Biochemist: What are the two sequences?

Structural biologist: The target is a nuclear transport factor 2 family protein from Emcibacter, possibly just one domain: MTIMTDKNLTETLVALEHRLLEAGATACAATFAELLHDDFVEIGKSGRRFVKSDFPEALSGPAPAVSLSDPELRPVTDTLALLLYTTTVTGRDGHIASQARRSSLWQLTDGRWQMIFHQGTPAGIT

The starting binder is a nanobody, numbered sequentially along its chain: QVQLVESGGGLVQVGGSLRLSCVVSGSDSNLPLMGWYRQAPGKRREMVADILSDGTAFYAGSVKGRFTISRDNAKKTSYLQMNNVKPEDTGVYYCRLIVYKIYWGQGTQVTVSS

Biochemist: Where do they meet?

Structural biologist: On a mostly helical target surface that includes Glu11, Ala15, His18, Arg19, Glu22 and Glu34. All structures here are computed rather than measured, as is every verdict on whether binding rises, falls or holds. Each step modifies the baseline, the best design so far.

Biochemist: Does changing the binder's proline 32 to lysine weaken binding?

Structural biologist: Yes, severely, according to the prediction. Pro32, in CDR1, rests against the target's Glu11, Thr12 and Ala15, and with lysine no reliable complex emerges. A long, charged chain probably suits that snug spot poorly.

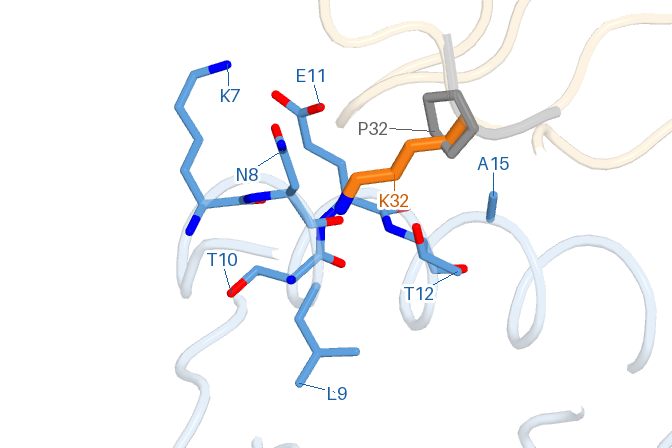
Proline 32 to lysine, overlaid on the earlier pose near the target's Glu11, Thr12 and Ala15, with the old side chain gray, the new one orange and target residues blue. In every panel, a dashed line is a polar contact in that particular model; a bond that most other predictions lack is treated as absent in the text.

Biochemist: If we change aspartate 28 to glutamate, does the binder hold on any differently?

Structural biologist: Yes, it is predicted to lose some hold. This CDR1 aspartate forms a salt bridge with the target's Lys7, whereas glutamate finds no steady partner. The hydrogen bond to the target's Glu11 also passes from the binder's Ser29 to Asn30. Keeping the charge is apparently not enough.

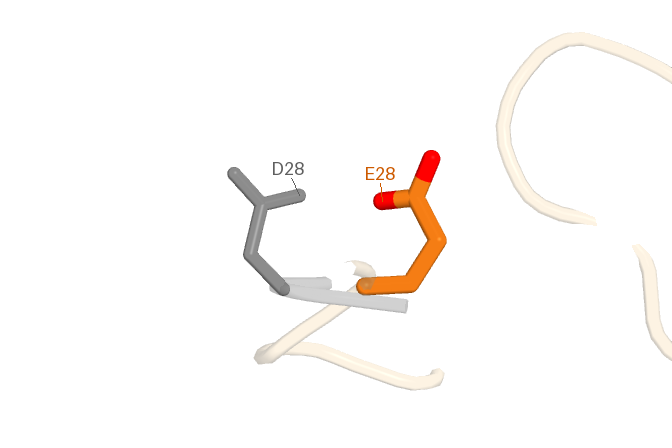
Aspartate 28 to glutamate, with the old binder overlaid on the new pose and no target residue near enough to draw.

Biochemist: Is combining aspartate 28 to tryptophan, isoleucine 98 to tryptophan and tyrosine 100 to lysine harmful or helpful?

Structural biologist: Very harmful, the modelling suggests, with no credible pose. In CDR3, Ile98 lies against the target's Ala15 and His18, and Tyr100 against its Thr10, Glu11 and Pro71. Both are replaced along with the salt-bridging aspartate, so no single mutation can be blamed.

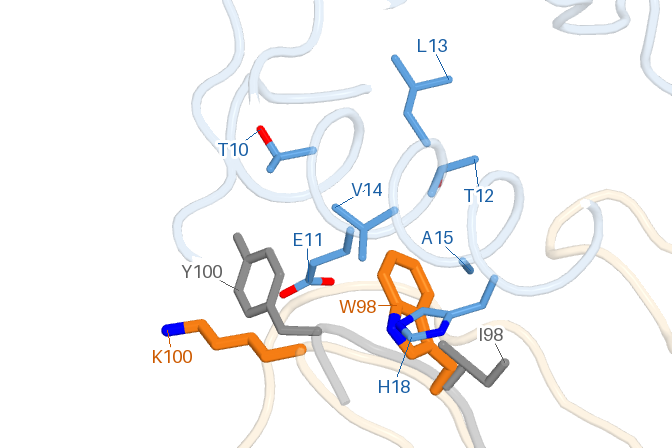
Isoleucine 98 to tryptophan and tyrosine 100 to lysine, overlaid on the earlier pose near the target's Glu11, Ala15 and His18.

Biochemist: What is the expected outcome of aspartate 54 to tyrosine, phenylalanine 58 to alanine and tyrosine 100 to asparagine together?

Structural biologist: Probably diminished binding. In CDR2, the new Tyr54 reaches the target's Met4 and Trp113, where aspartate had no stable contact. But Phe58 covered the target's Arg19 and Glu34, and alanine only grazes Glu34. Asn100 makes a backbone hydrogen bond to the target's His18 but lacks the ring's packing. The losses seem to outweigh the gains.

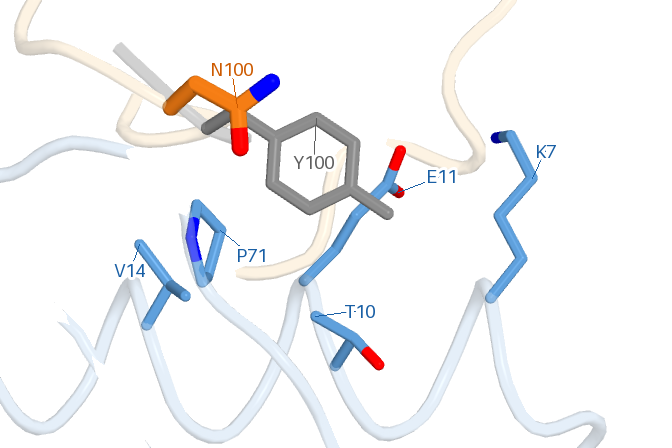
Tyrosine 100 to asparagine, beside the target's Thr10, Glu11 and Pro71.

Biochemist: Assess whether asparagine 30 to glycine, leucine 33 to valine and phenylalanine 58 to tyrosine together damage binding.

Structural biologist: They do; predicted binding suffers badly, and no dependable pose remains. In CDR1, Asn30 only brushes the target's Asn8 and Glu11, while Leu33 sits on its Ala15 and Arg19. Valine might fall short there, but the loop-loosening glycine or the added hydroxyl at 58 could also be responsible.

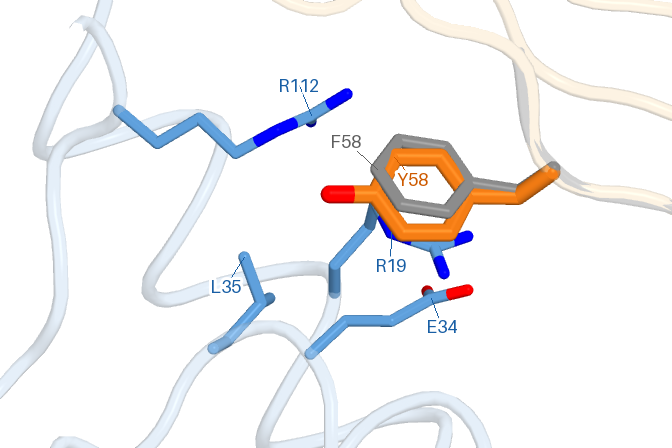
Phenylalanine 58 to tyrosine, overlaid on the earlier pose near the target's Arg19, Glu34 and Leu35.

Biochemist: How does tyrosine 100 to serine alone stack up against the baseline?

Structural biologist: Behind it in predicted binding. Serine gives up the packing on the target's Thr10, Glu11 and Pro71 and scarcely reaches His18. The binder's Asp50 gains packing against the target's Arg19, but that apparently cannot replace the ring.

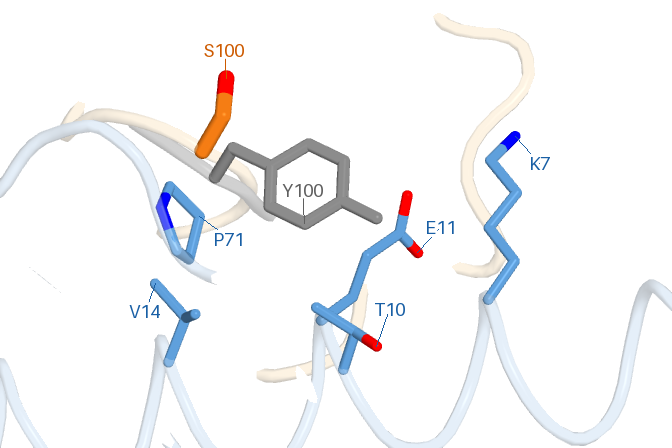
Tyrosine 100 to serine, beside the target's Thr10, Glu11 and Pro71.

Biochemist: Do leucine 33 to phenylalanine, tyrosine 100 to phenylalanine and isoleucine 102 to threonine together weaken binding?

Structural biologist: Yes, sharply, in a prediction that yields no trustworthy pose. Ile102, in CDR3, only skims the target's His18 and Glu22, and position 100 keeps its ring. Phe33 might crowd the target's Ala15 and Arg19, though this step cannot isolate that.

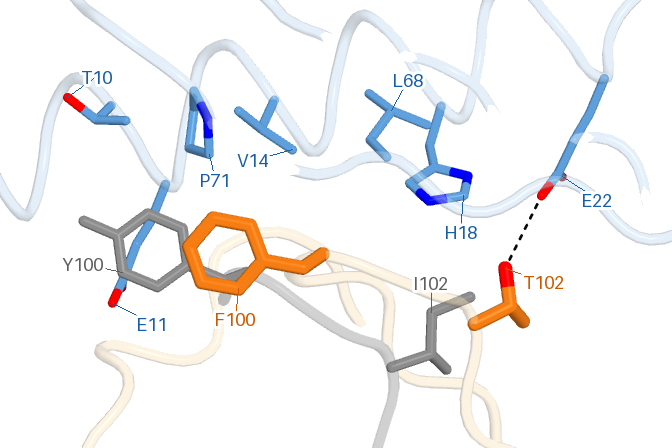
Tyrosine 100 to phenylalanine and isoleucine 102 to threonine, near the target's Glu11, His18 and Glu22.

Biochemist: If we swap phenylalanine 58 to tryptophan, does the hold change?

Structural biologist: Yes, it is predicted to hold on better. Tryptophan keeps the packing on the target's Arg19 and Glu34 and adds a hydrogen bond to Glu34, plausibly through the ring NH that phenylalanine lacks. The binder's Tyr100 also gains contact with the target's Val14. This becomes the baseline.

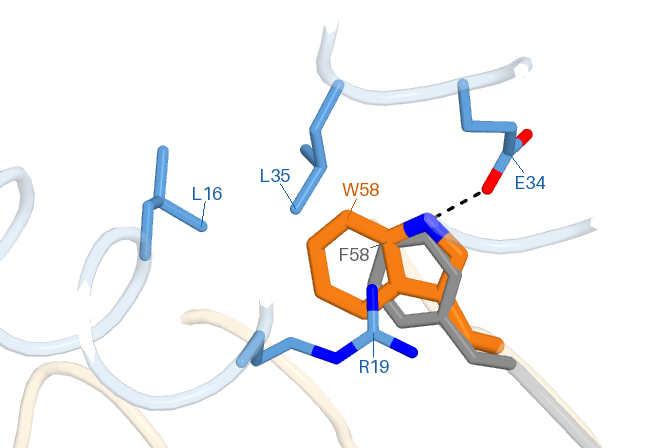
Phenylalanine 58 to tryptophan, beside the target's Arg19, Glu34 and Leu35.

Biochemist: Is serine 29 to phenylalanine harmful or helpful?

Structural biologist: Very harmful, by the computation, which finds no convincing complex. This CDR1 serine hydrogen-bonds to the target's Glu11 in the starting design. A bulky, nonpolar ring cannot do that and may not fit beside the carboxylate.

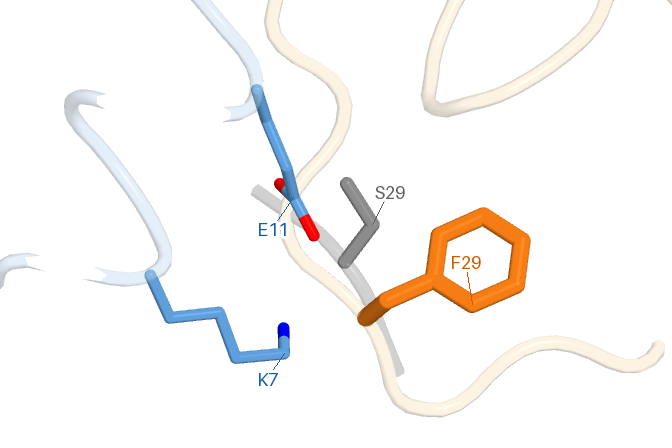
Serine 29 to phenylalanine, overlaid on the earlier pose near the target's Lys7 and Glu11.

Biochemist: What should we expect from tyrosine 100 to tryptophan?

Structural biologist: Probably greatly diminished binding. The baseline tyrosine nestles against the target's Thr10, Glu11, Val14 and Pro71, and its backbone hydrogen-bonds to His18. Tryptophan makes only glancing contact with Val14 and His18, suggesting that the double ring is too large to settle there.

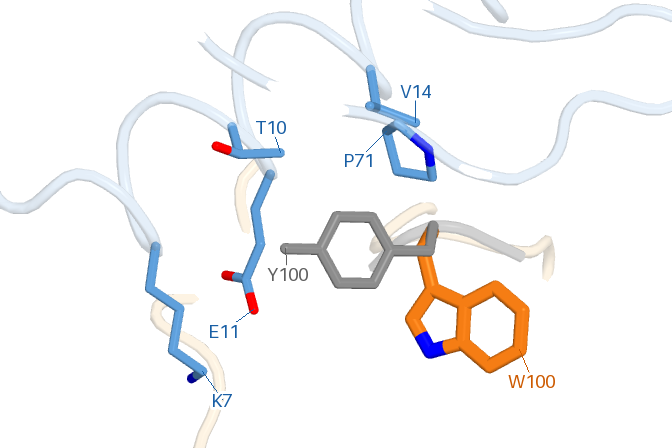
Tyrosine 100 to tryptophan, beside the target's Thr10, Glu11, Val14 and Pro71.

Biochemist: Assess whether asparagine 30 to tyrosine, proline 32 to glycine and tryptophan 58 to leucine together damage binding.

Structural biologist: They do; modelled binding suffers greatly, with no reliable pose. In the baseline, Asn30 contacts the target's Asn8, Pro32 its Glu11, and Trp58 its Arg19 and Glu34. Glycine may slacken CDR1, and leucine cannot make the tryptophan's hydrogen bond, but the effects are inseparable.

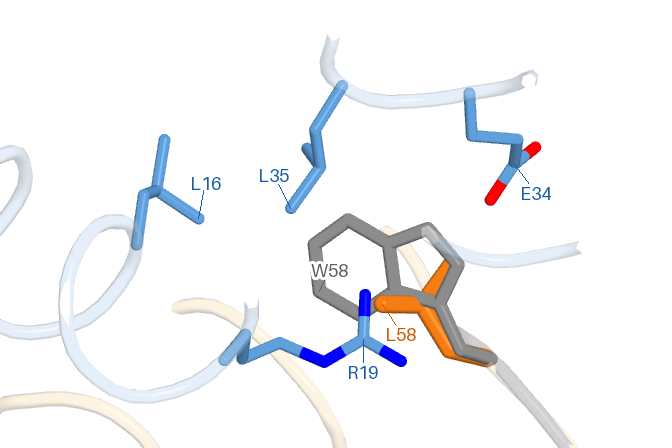
Tryptophan 58 to leucine, overlaid on the earlier pose near the target's Arg19 and Glu34.

Biochemist: How does leucine 33 to arginine compare with the baseline?

Structural biologist: Far behind it in predicted binding, without a credible pose. Leucine offers a nonpolar surface to the target's Ala15 and Arg19. Arginine would put a longer, positive chain beside Arg19, so crowding and repulsion are both plausible.

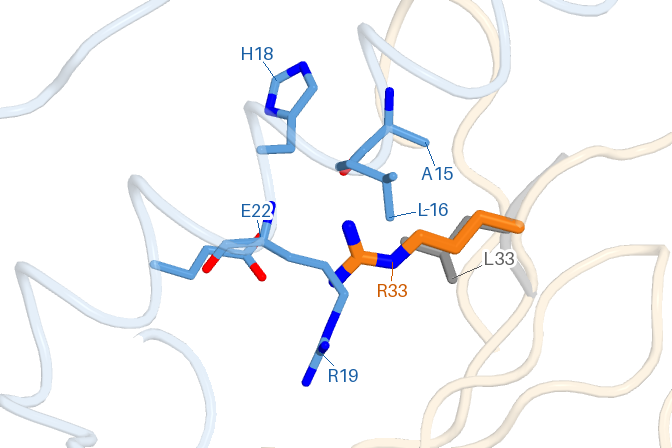
Leucine 33 to arginine, overlaid on the earlier pose near the target's Ala15, Arg19 and Glu22.

Biochemist: Do arginine 96 to asparagine, tyrosine 100 to phenylalanine and isoleucine 102 to asparagine together weaken binding?

Structural biologist: No, they are predicted to strengthen it, and the pose shifts. In CDR3, Arg96's salt bridge to the target's Glu22 gives way to a hydrogen bond from Asn96 to the target's Arg19. Asn102 hydrogen-bonds to Glu22, where isoleucine leaned on His18. Phe100 keeps the target's Glu11 and Val14 and the backbone bond to His18, but leaves Thr10 and Pro71.

Elsewhere in the binder, framework Tyr37 gains packing and a hydrogen bond with Arg19, and Asp50 no longer sits close to the like-charged Glu22. Trp58 leaves Arg19 and moves its hydrogen bond from the target's Glu34 to Thr31. Better polar pairing may explain the gain, but the credit belongs to the set. All three mutations enter the baseline.

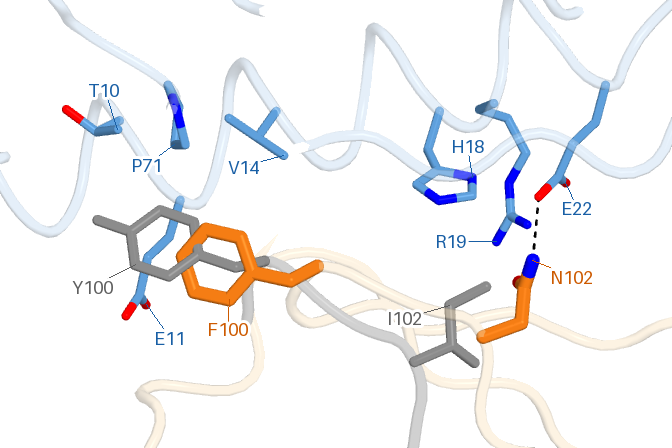
Tyrosine 100 to phenylalanine and isoleucine 102 to asparagine, near the target's Val14, His18, Arg19 and Glu22.

Biochemist: With serine 29 to asparagine, does the binder hold on any differently?

Structural biologist: Not really; predicted binding is about the same. Serine now only brushes the target's Glu11, and asparagine hydrogen-bonds to it. Such a bond may gain little over bonding to water. The baseline keeps serine.

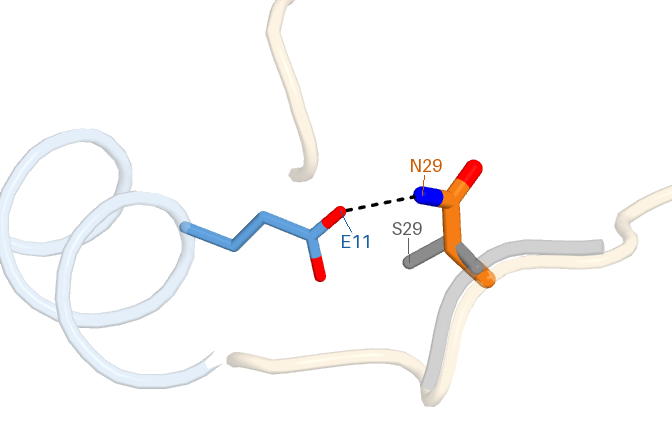
Serine 29 to asparagine, beside the target's Glu11.

Biochemist: Is returning tryptophan 58 to phenylalanine harmful or helpful?

Structural biologist: Very harmful, the prediction indicates. Both rings contact the target's Glu34 and Leu35, but phenylalanine loses the packing and hydrogen bond with Thr31. The binder's Phe100 picks up the target's Pro71, apparently without compensating. This isolated change again favors tryptophan.

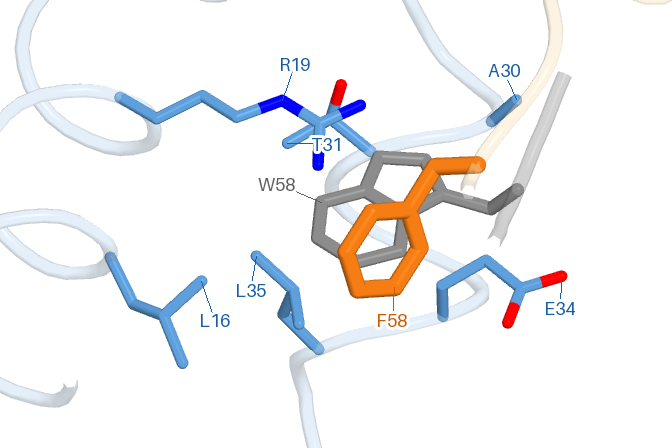
Tryptophan 58 to phenylalanine, beside the target's Thr31, Glu34 and Leu35.

Biochemist: What is the expected outcome of proline 32 to aspartate, asparagine 96 to serine and asparagine 102 to tyrosine together?

Structural biologist: Probably much weaker binding, with no dependable pose. Aspartate would put a negative charge where proline meets the target's Glu11 and Ala15. The other mutations replace the asparagines bonded to its Arg19 and Glu22. Any of these could contribute.

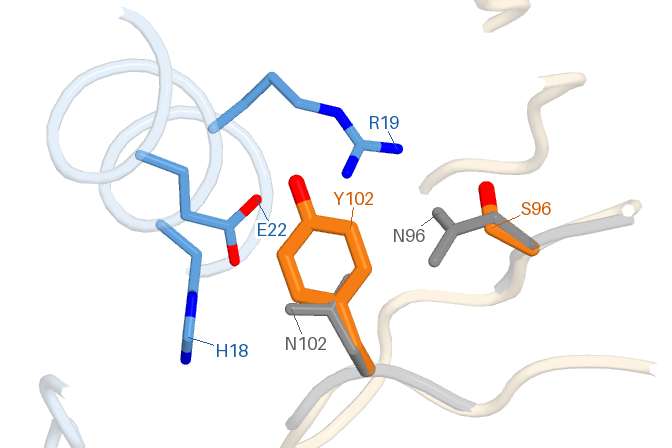
Asparagine 102 to tyrosine and asparagine 96 to serine, overlaid on the earlier pose near the target's His18, Arg19 and Glu22.

Biochemist: Assess whether aspartate 50 to arginine damages binding.

Structural biologist: It does; computed binding suffers severely, and no convincing complex forms. Asp50, in CDR2, makes a salt bridge with the target's Arg19. Reversing the charge probably turns that attraction into repulsion.

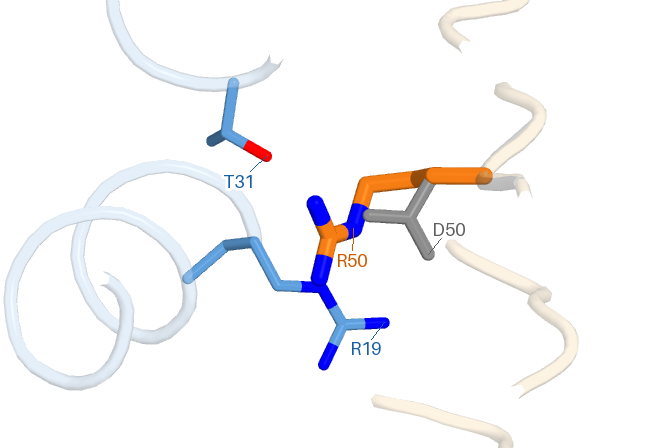
Aspartate 50 to arginine, overlaid on the earlier pose near the target's Arg19 and Thr31.

Biochemist: Which design comes out best?

Structural biologist: The one carrying phenylalanine 58 to tryptophan, arginine 96 to asparagine, tyrosine 100 to phenylalanine and isoleucine 102 to asparagine. It is predicted to bind far better than the start, with a confidently modelled interface: QVQLVESGGGLVQVGGSLRLSCVVSGSDSNLPLMGWYRQAPGKRREMVADILSDGTAWYAGSVKGRFTISRDNAKKTSYLQMNNVKPEDTGVYYCNLIVFKNYWGQGTQVTVSS

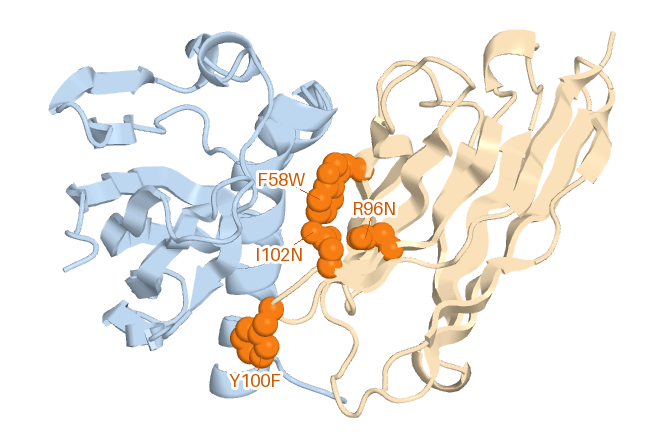
The whole final complex, with the target pale blue, the binder pale orange and side chains that differ from the start as orange spheres.

Biochemist: So what does this target want from a binder?

Structural biologist: The predictions favor surrounding the target's Arg19 with the binder's acidic Asp50 and hydrogen-bonding Tyr37 and Asn96, while Asn102 meets the target's Glu22. Those asparagines are supported only as a set with Phe100. Position 58 does best with tryptophan, which spans the target's Thr31, Glu34 and Leu35. Position 100 suits a single aromatic ring against the target's Glu11 and Val14.

Nonpolar Pro32, Leu33 and Ile98 cover the target's Ala15, and Leu52 its Leu16, though position 52 is untested and 98 changes only in combination. Position 29 accepts small polar side chains.

The predictions argue against lysine at 32, arginine at 33 or 50, phenylalanine at 29 or 58, serine or tryptophan at 100 and, in the starting pose, glutamate at 28.